Researcher: The target is archaeal translation initiation factor 2 subunit beta.

Target sequence: MEGYEQLLEKAMEELPEQGSSGERFTLEKIKGHLEGNKTILINLRKIAKDIGRDENHLLKYLLRELATPGKYDGERAILGTKVAATLINKKIKKYVSEFVYCSECGKPDTKLLIEKEVTYLRCSACGIKKPVKNI

Starting antibody Fv, with heavy (HC) and light (LC) chains each numbered sequentially: VH: QVQLVQSGAEVKKPGSSVKVSCKASGYTSSYQLFHWVRQAPGQGLEWMGIIVILLGIPYYNQRFKGRVTITADESTSTAYMELSSLRSEDTAVYYCAREDYDKDALAYWGQGTLVTVSS VL: DIVMTQTPLSLSVTPGQPASISCRSSQSPVHSNADRNRHWYLQKPGQSPQLLIYKVSNRFSGVPDRFSGSGSGTDFTLKISRVEAEDVGVYYCMQNLFKSVTFGQGTKLEIK

Modeller: All the structures and changes in binding here are computed by a model that assesses predicted interfaces; none is measured.

Researcher: What happens with HC Y27K in CDR-H1 and LC N33S in CDR-L1?

Modeller: The pair is predicted to destabilize the complex greatly, so the starting design stays as the parent. There, LC N33 rests against target C126, while HC Y27 has no consistent partner. The variant cannot be placed reliably, so the fault could lie with the shorter serine, the new positive charge or both.

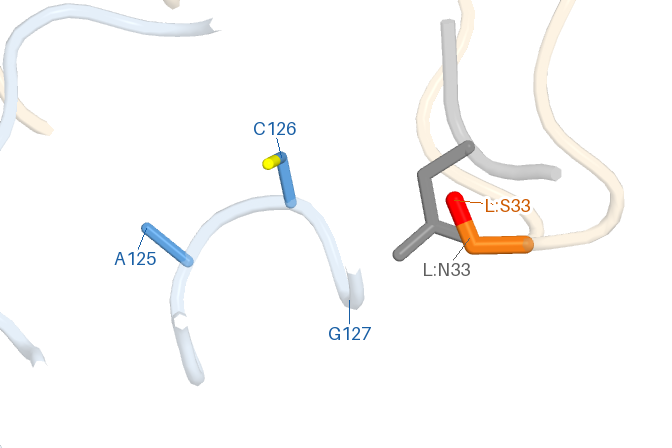
LC N33S, overlaid on the parent's pose near target A125, C126 and G127, with the old side chain gray, the new one orange and target residues blue. Only one of the repeated predictions is pictured each time, with dashes for its possible hydrogen bonds; the text goes by what most predictions agree on, which may be fewer bonds.

Researcher: And HC V52N in CDR-H2 with LC A34G in CDR-L1?

Modeller: This variant is more likely to bind, by the model, and becomes the parent. HC V52 packs against target Y101, which the polar asparagine only grazes; LC residue 34 has no steady contact either way. HC S30 gains packing with target F25 and a backbone hydrogen bond to target Y101. Meanwhile HC Y31 loses its hydrogen bond to target G106, and LC H31 trades target I128 for C126. The loops may settle better, but neither edit can be credited alone.

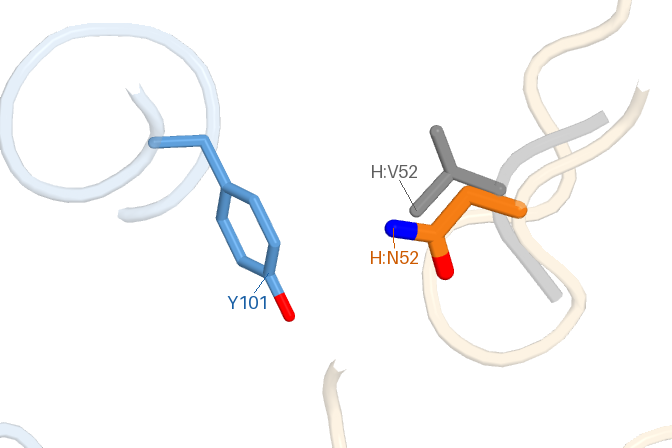
HC V52N beside target Y101.

Researcher: What about HC S30D in CDR-H1 with LC F60A in CDR-L2?

Modeller: By the model, binding becomes far less likely, and the parent stays. HC S30 hydrogen-bonds to the target backbone at G22 and F25, whereas LC F60 has no lasting contact. No dependable pose emerges, but a larger, charged aspartate could fit poorly so close to backbone.

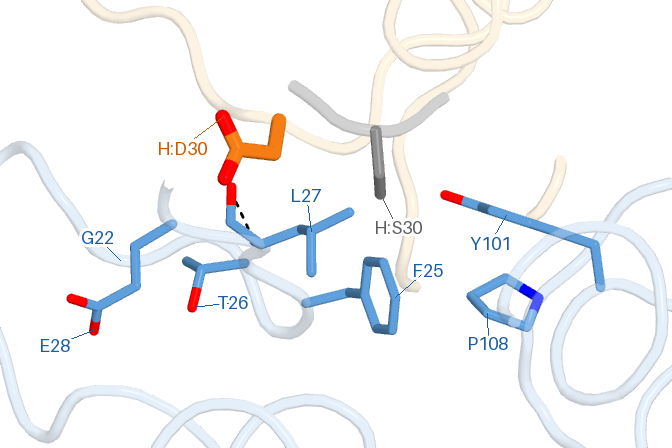
HC S30D among target G22, F25, T26, L27 and Y101.

Researcher: How do HC Y31F in CDR-H1 and HC I57L in CDR-H2 fare?

Modeller: They are predicted to destabilize the complex and are dropped. Phenylalanine keeps the tyrosine's packing against target G106, K107 and P108 and adds target Y101, while either residue at HC 57 just brushes target S97. However, HC S30 loses its packing with target F25 and its bond to target Y101. Removing the hydroxyl may shift the loop, though the leucine could also contribute.

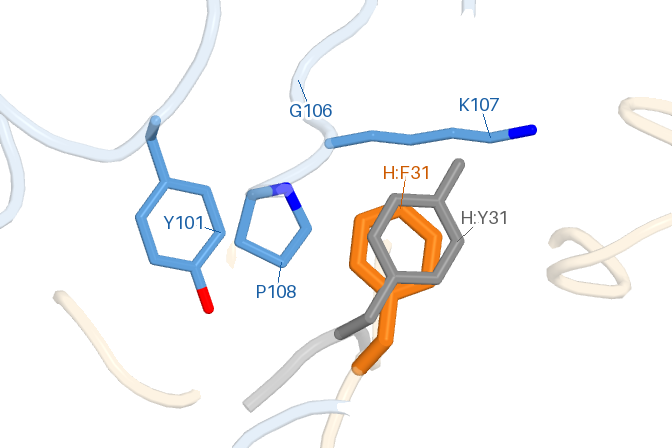
HC Y31F near target Y101, G106, K107 and P108, with the parent overlaid on the new pose.

Researcher: What of HC I53M in CDR-H2, together with LC F60A?

Modeller: Predicted stability is essentially unchanged, so the parent stands. Neither position engages the target steadily before or after, although LC N33 loses touch with target C126. Since LC F60A seems tolerated here, HC S30D is the likelier cause of that earlier pair's setback.

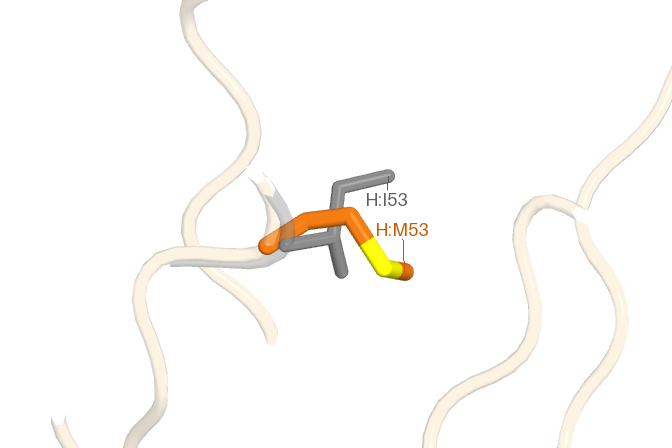
HC I53M, with no target residue near enough to draw.

Researcher: And HC S30G alone?

Modeller: The model finds it about as likely to bind as the parent, and it is not adopted. Glycine gives up serine's other contacts but retains the backbone-to-backbone hydrogen bond with target F25. Elsewhere, HC L55 picks up target V96 and LC H31 lets go of target C126. This suggests that a close backbone approach matters more here than the hydroxyl.

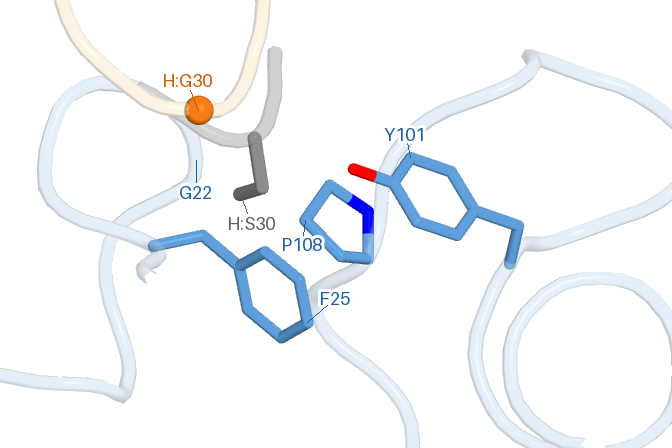
HC S30G near target G22, F25, Y101 and P108.

Researcher: What does HC Y31A do alongside HC Y101D in CDR-H3?

Modeller: Severe destabilization is predicted, and both edits are discarded. In the parent, HC Y31 lies against target G106, K107 and P108. HC Y101 contacts target G22, E23 and K107, with hydrogen bonds to K107 and D109. The variant has no trustworthy pose. It removes two broad rings and could put a negative charge near acidic target E23 and D109, but these effects cannot be separated.

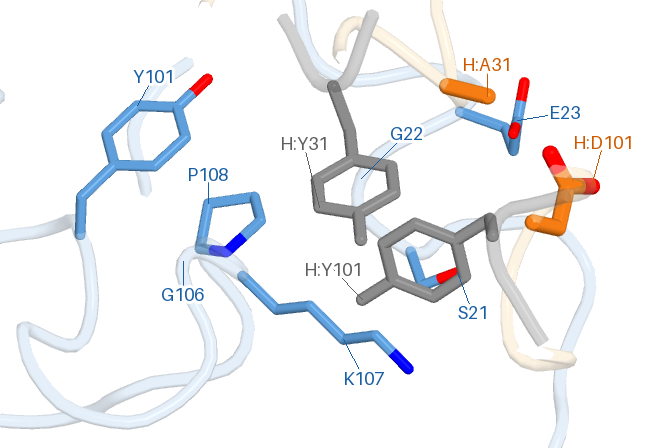
HC Y101D and HC Y31A, overlaid on the parent's pose near target G22, E23, Y101, K107 and P108.

Researcher: How about HC Y27N with HC Y101L?

Modeller: That variant is much less likely to bind, by the model, so the parent is kept. Both tyrosines touch target E23 in the parent, and their replacements leave the pose unresolved. Leucine adds no charge, yet lacks the ring and hydroxyl. Both variants at HC 101 are consistent with a need for tyrosine, though neither isolates it.

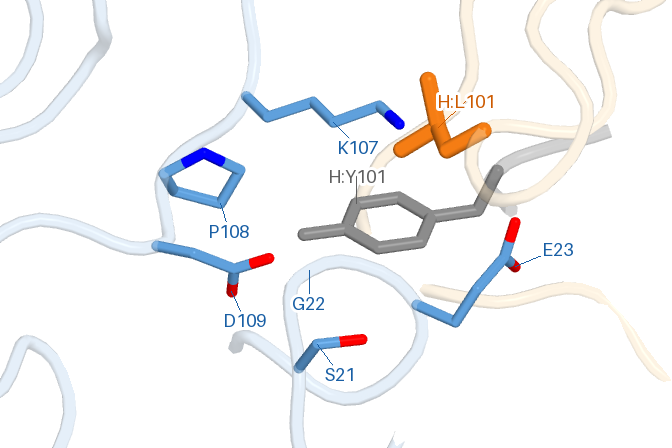
HC Y101L, overlaid on the parent's pose near target G22, E23, K107 and D109.

Researcher: What about LC K99S in CDR-L3?

Modeller: It is predicted to destabilize the complex sharply and is not kept. The lysine only skims target S103, and the serine variant cannot be positioned with confidence. So slight a contact does not explain so large an effect.

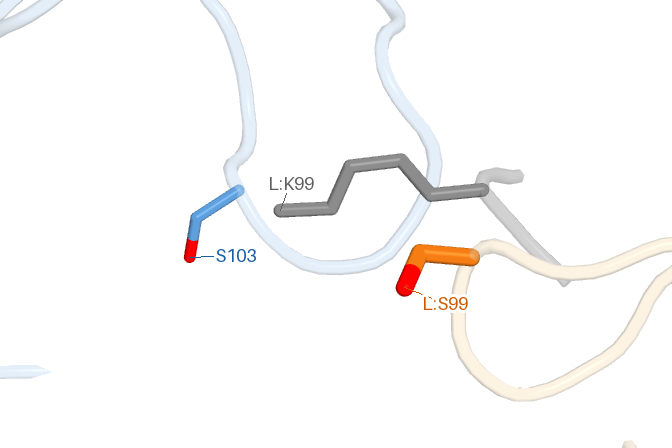
LC K99S, overlaid on the parent's pose beside target S103.

Researcher: And HC Y31L by itself?

Modeller: Binding is far less likely, by the model, and the parent remains. Tyrosine's packing along target G106, K107 and P108 gives way to an uncertain pose. Hydrophobicity alone appears insufficient: a branched leucine probably cannot cover this stretch as a flat ring does.

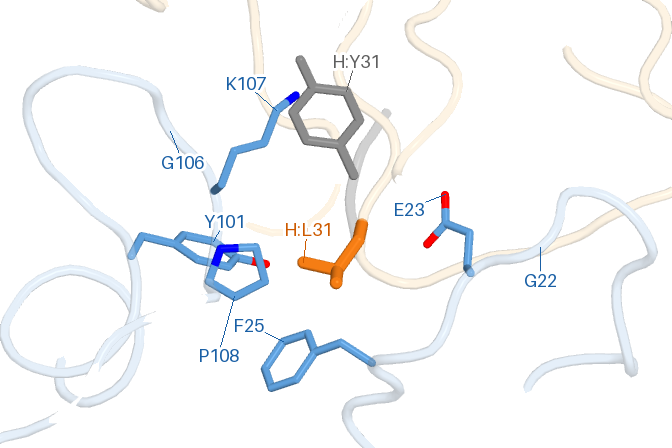
HC Y31L among target F25, Y101, G106, K107 and P108.

Researcher: What comes of HC Y31H with LC H31L in CDR-L1?

Modeller: Together they are predicted to stabilize the complex, giving a new parent. The HC histidine keeps target P108, gives up G106 and K107, and both packs against and hydrogen-bonds to target Y101. LC H31 rests on target C105 and C126, whereas its leucine replacement merely grazes target I128. HC Y27's packing with target E23 and HC S30's bond to target Y101 also go. A ring with a polar group would fit all the results at HC 31, but the LC edit may share the credit.

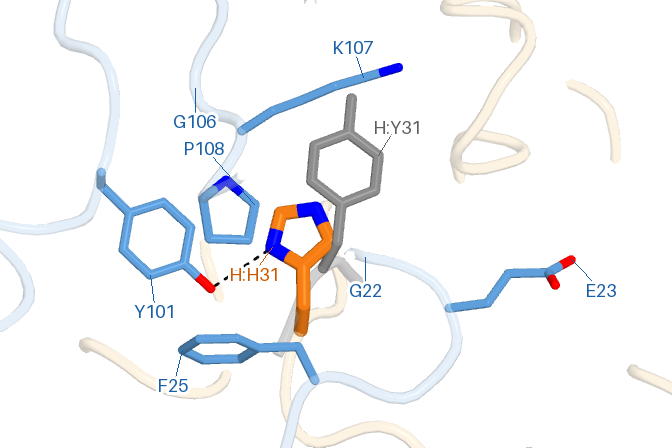
HC Y31H among target F25, Y101, G106, K107 and P108.

Researcher: How does HC N52L do with LC F98L in CDR-L3?

Modeller: The model makes this variant less likely to bind, so it is set aside. HC L52 restores packing against target Y101. LC L98 holds target C105 and G106 but loses phenylalanine's contact with E104, while LC S32 gains target G127. Either the missing ring or the return to a hydrophobic residue at HC 52 could be responsible.

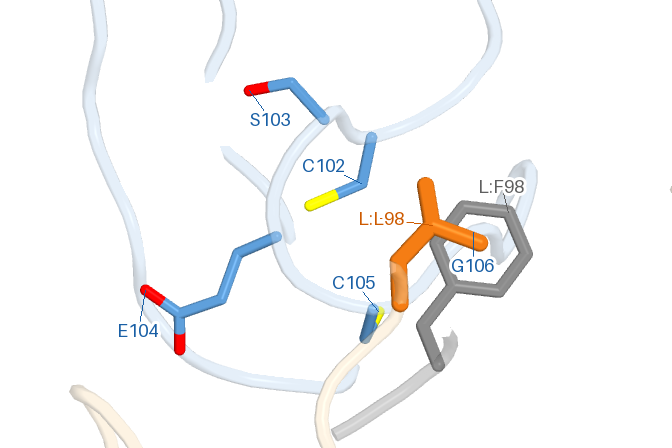
LC F98L beside target E104, C105 and G106.

Researcher: And HC D100S in CDR-H3?

Modeller: This edit is predicted to stabilize the complex and joins the parent. Neither aspartate nor serine touches the target consistently, so direct contacts offer no explanation. Removing a negative charge might ease repulsion from acidic target residues such as E17, or alter the loop's preferred shape.

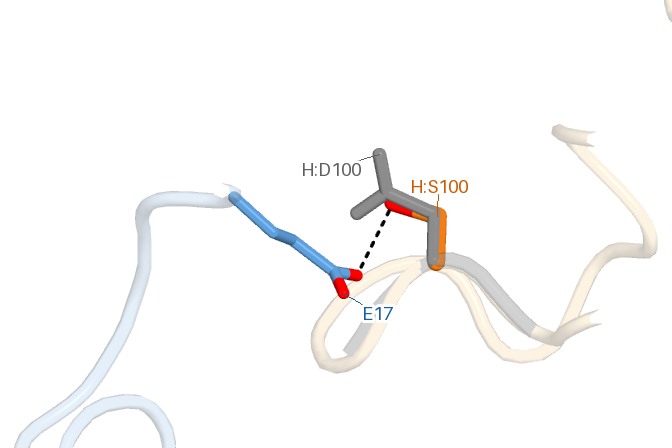
HC D100S and target E17, with the parent overlaid on the new pose.

Researcher: What about HC D104S, also in CDR-H3, with LC F98V?

Modeller: By the model, the variant is far less likely to bind, and neither edit is retained. In the parent, HC D104 forms a salt bridge with target K107, and LC F98 covers target C105 and G106. There is no reliable new pose, but serine cannot supply the charge and valine has much less reach. Either loss could matter.

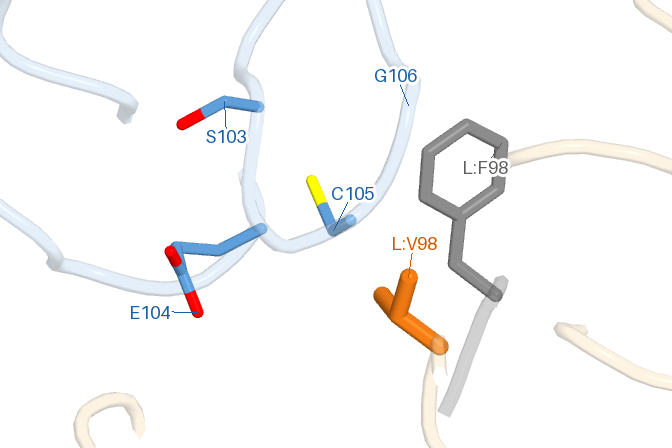
LC F98V, overlaid on the parent's pose near target S103, E104, C105 and G106.

Researcher: And HC Y27T with HC E99N, the latter in CDR-H3?

Modeller: These are predicted to destabilize the complex, leaving the parent in place. HC Y27's faint contact with target E23 disappears, and HC residue 99 has no steady partner in either form. HC S29 loses its hydrogen bond to the backbone of target F25, suggesting an indirect effect on CDR-H1 from one edit or both.

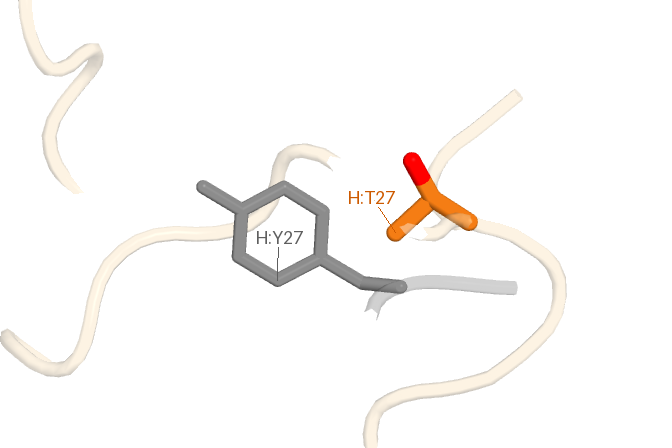
HC Y27T, with the parent overlaid on the new pose and no target residue close enough to draw.

Researcher: Which design comes out best overall?

Modeller: The one carrying HC Y31H, V52N and D100S with LC H31L and A34G. By the model, it is far more likely to bind than the starting design, and its interface is confidently predicted.

Its sequence: VH: QVQLVQSGAEVKKPGSSVKVSCKASGYTSSHQLFHWVRQAPGQGLEWMGIINILLGIPYYNQRFKGRVTITADESTSTAYMELSSLRSEDTAVYYCARESYDKDALAYWGQGTLVTVSS VL: DIVMTQTPLSLSVTPGQPASISCRSSQSPVLSNGDRNRHWYLQKPGQSPQLLIYKVSNRFSGVPDRFSGSGSGTDFTLKISRVEAEDVGVYYCMQNLFKSVTFGQGTKLEIK

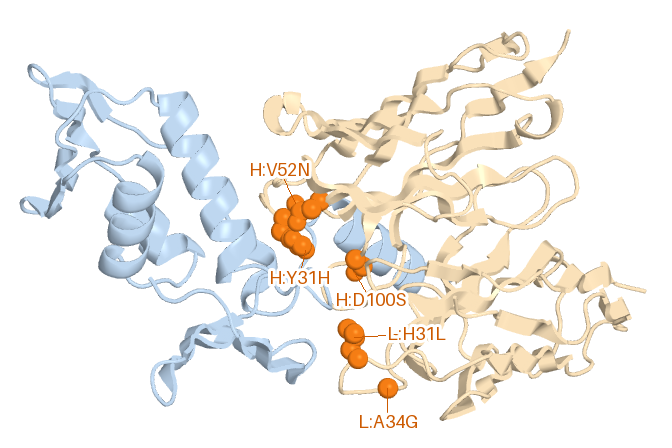
The whole final complex, with the target pale blue, the binder pale orange and side chains that differ from the start as orange spheres.

Researcher: So what does this target want from a binder?

Modeller: The predictions favor a CDR-H1 that lies close to the target backbone, with HC S29 and S30 hydrogen-bonding along target E23, F25 and L27. HC 30 seems to need a small, uncharged residue, and HC 31 a polar ring against target F25, Y101 and P108.

They also favor keeping HC Y101 against target G22, E23 and K107 through D109, acidic HC D104 opposite target K107, and aromatic LC F98 over target C105 and G106, though that evidence comes from paired edits. LC K99, which ends up hydrogen-bonded to the backbone of target S103, matters on its own, and serine is preferred to aspartate at HC 100. HC L54 and L55 provide hydrophobic packing against target F25, L27 and Y101, and framework HC E74 pairs with target K93, but no variant tests those three.

The predictions argue against leucine at HC 31 and serine at LC 99, and less directly against aspartate at HC 30 or stripping the interface of its rings or its salt bridge to target K107.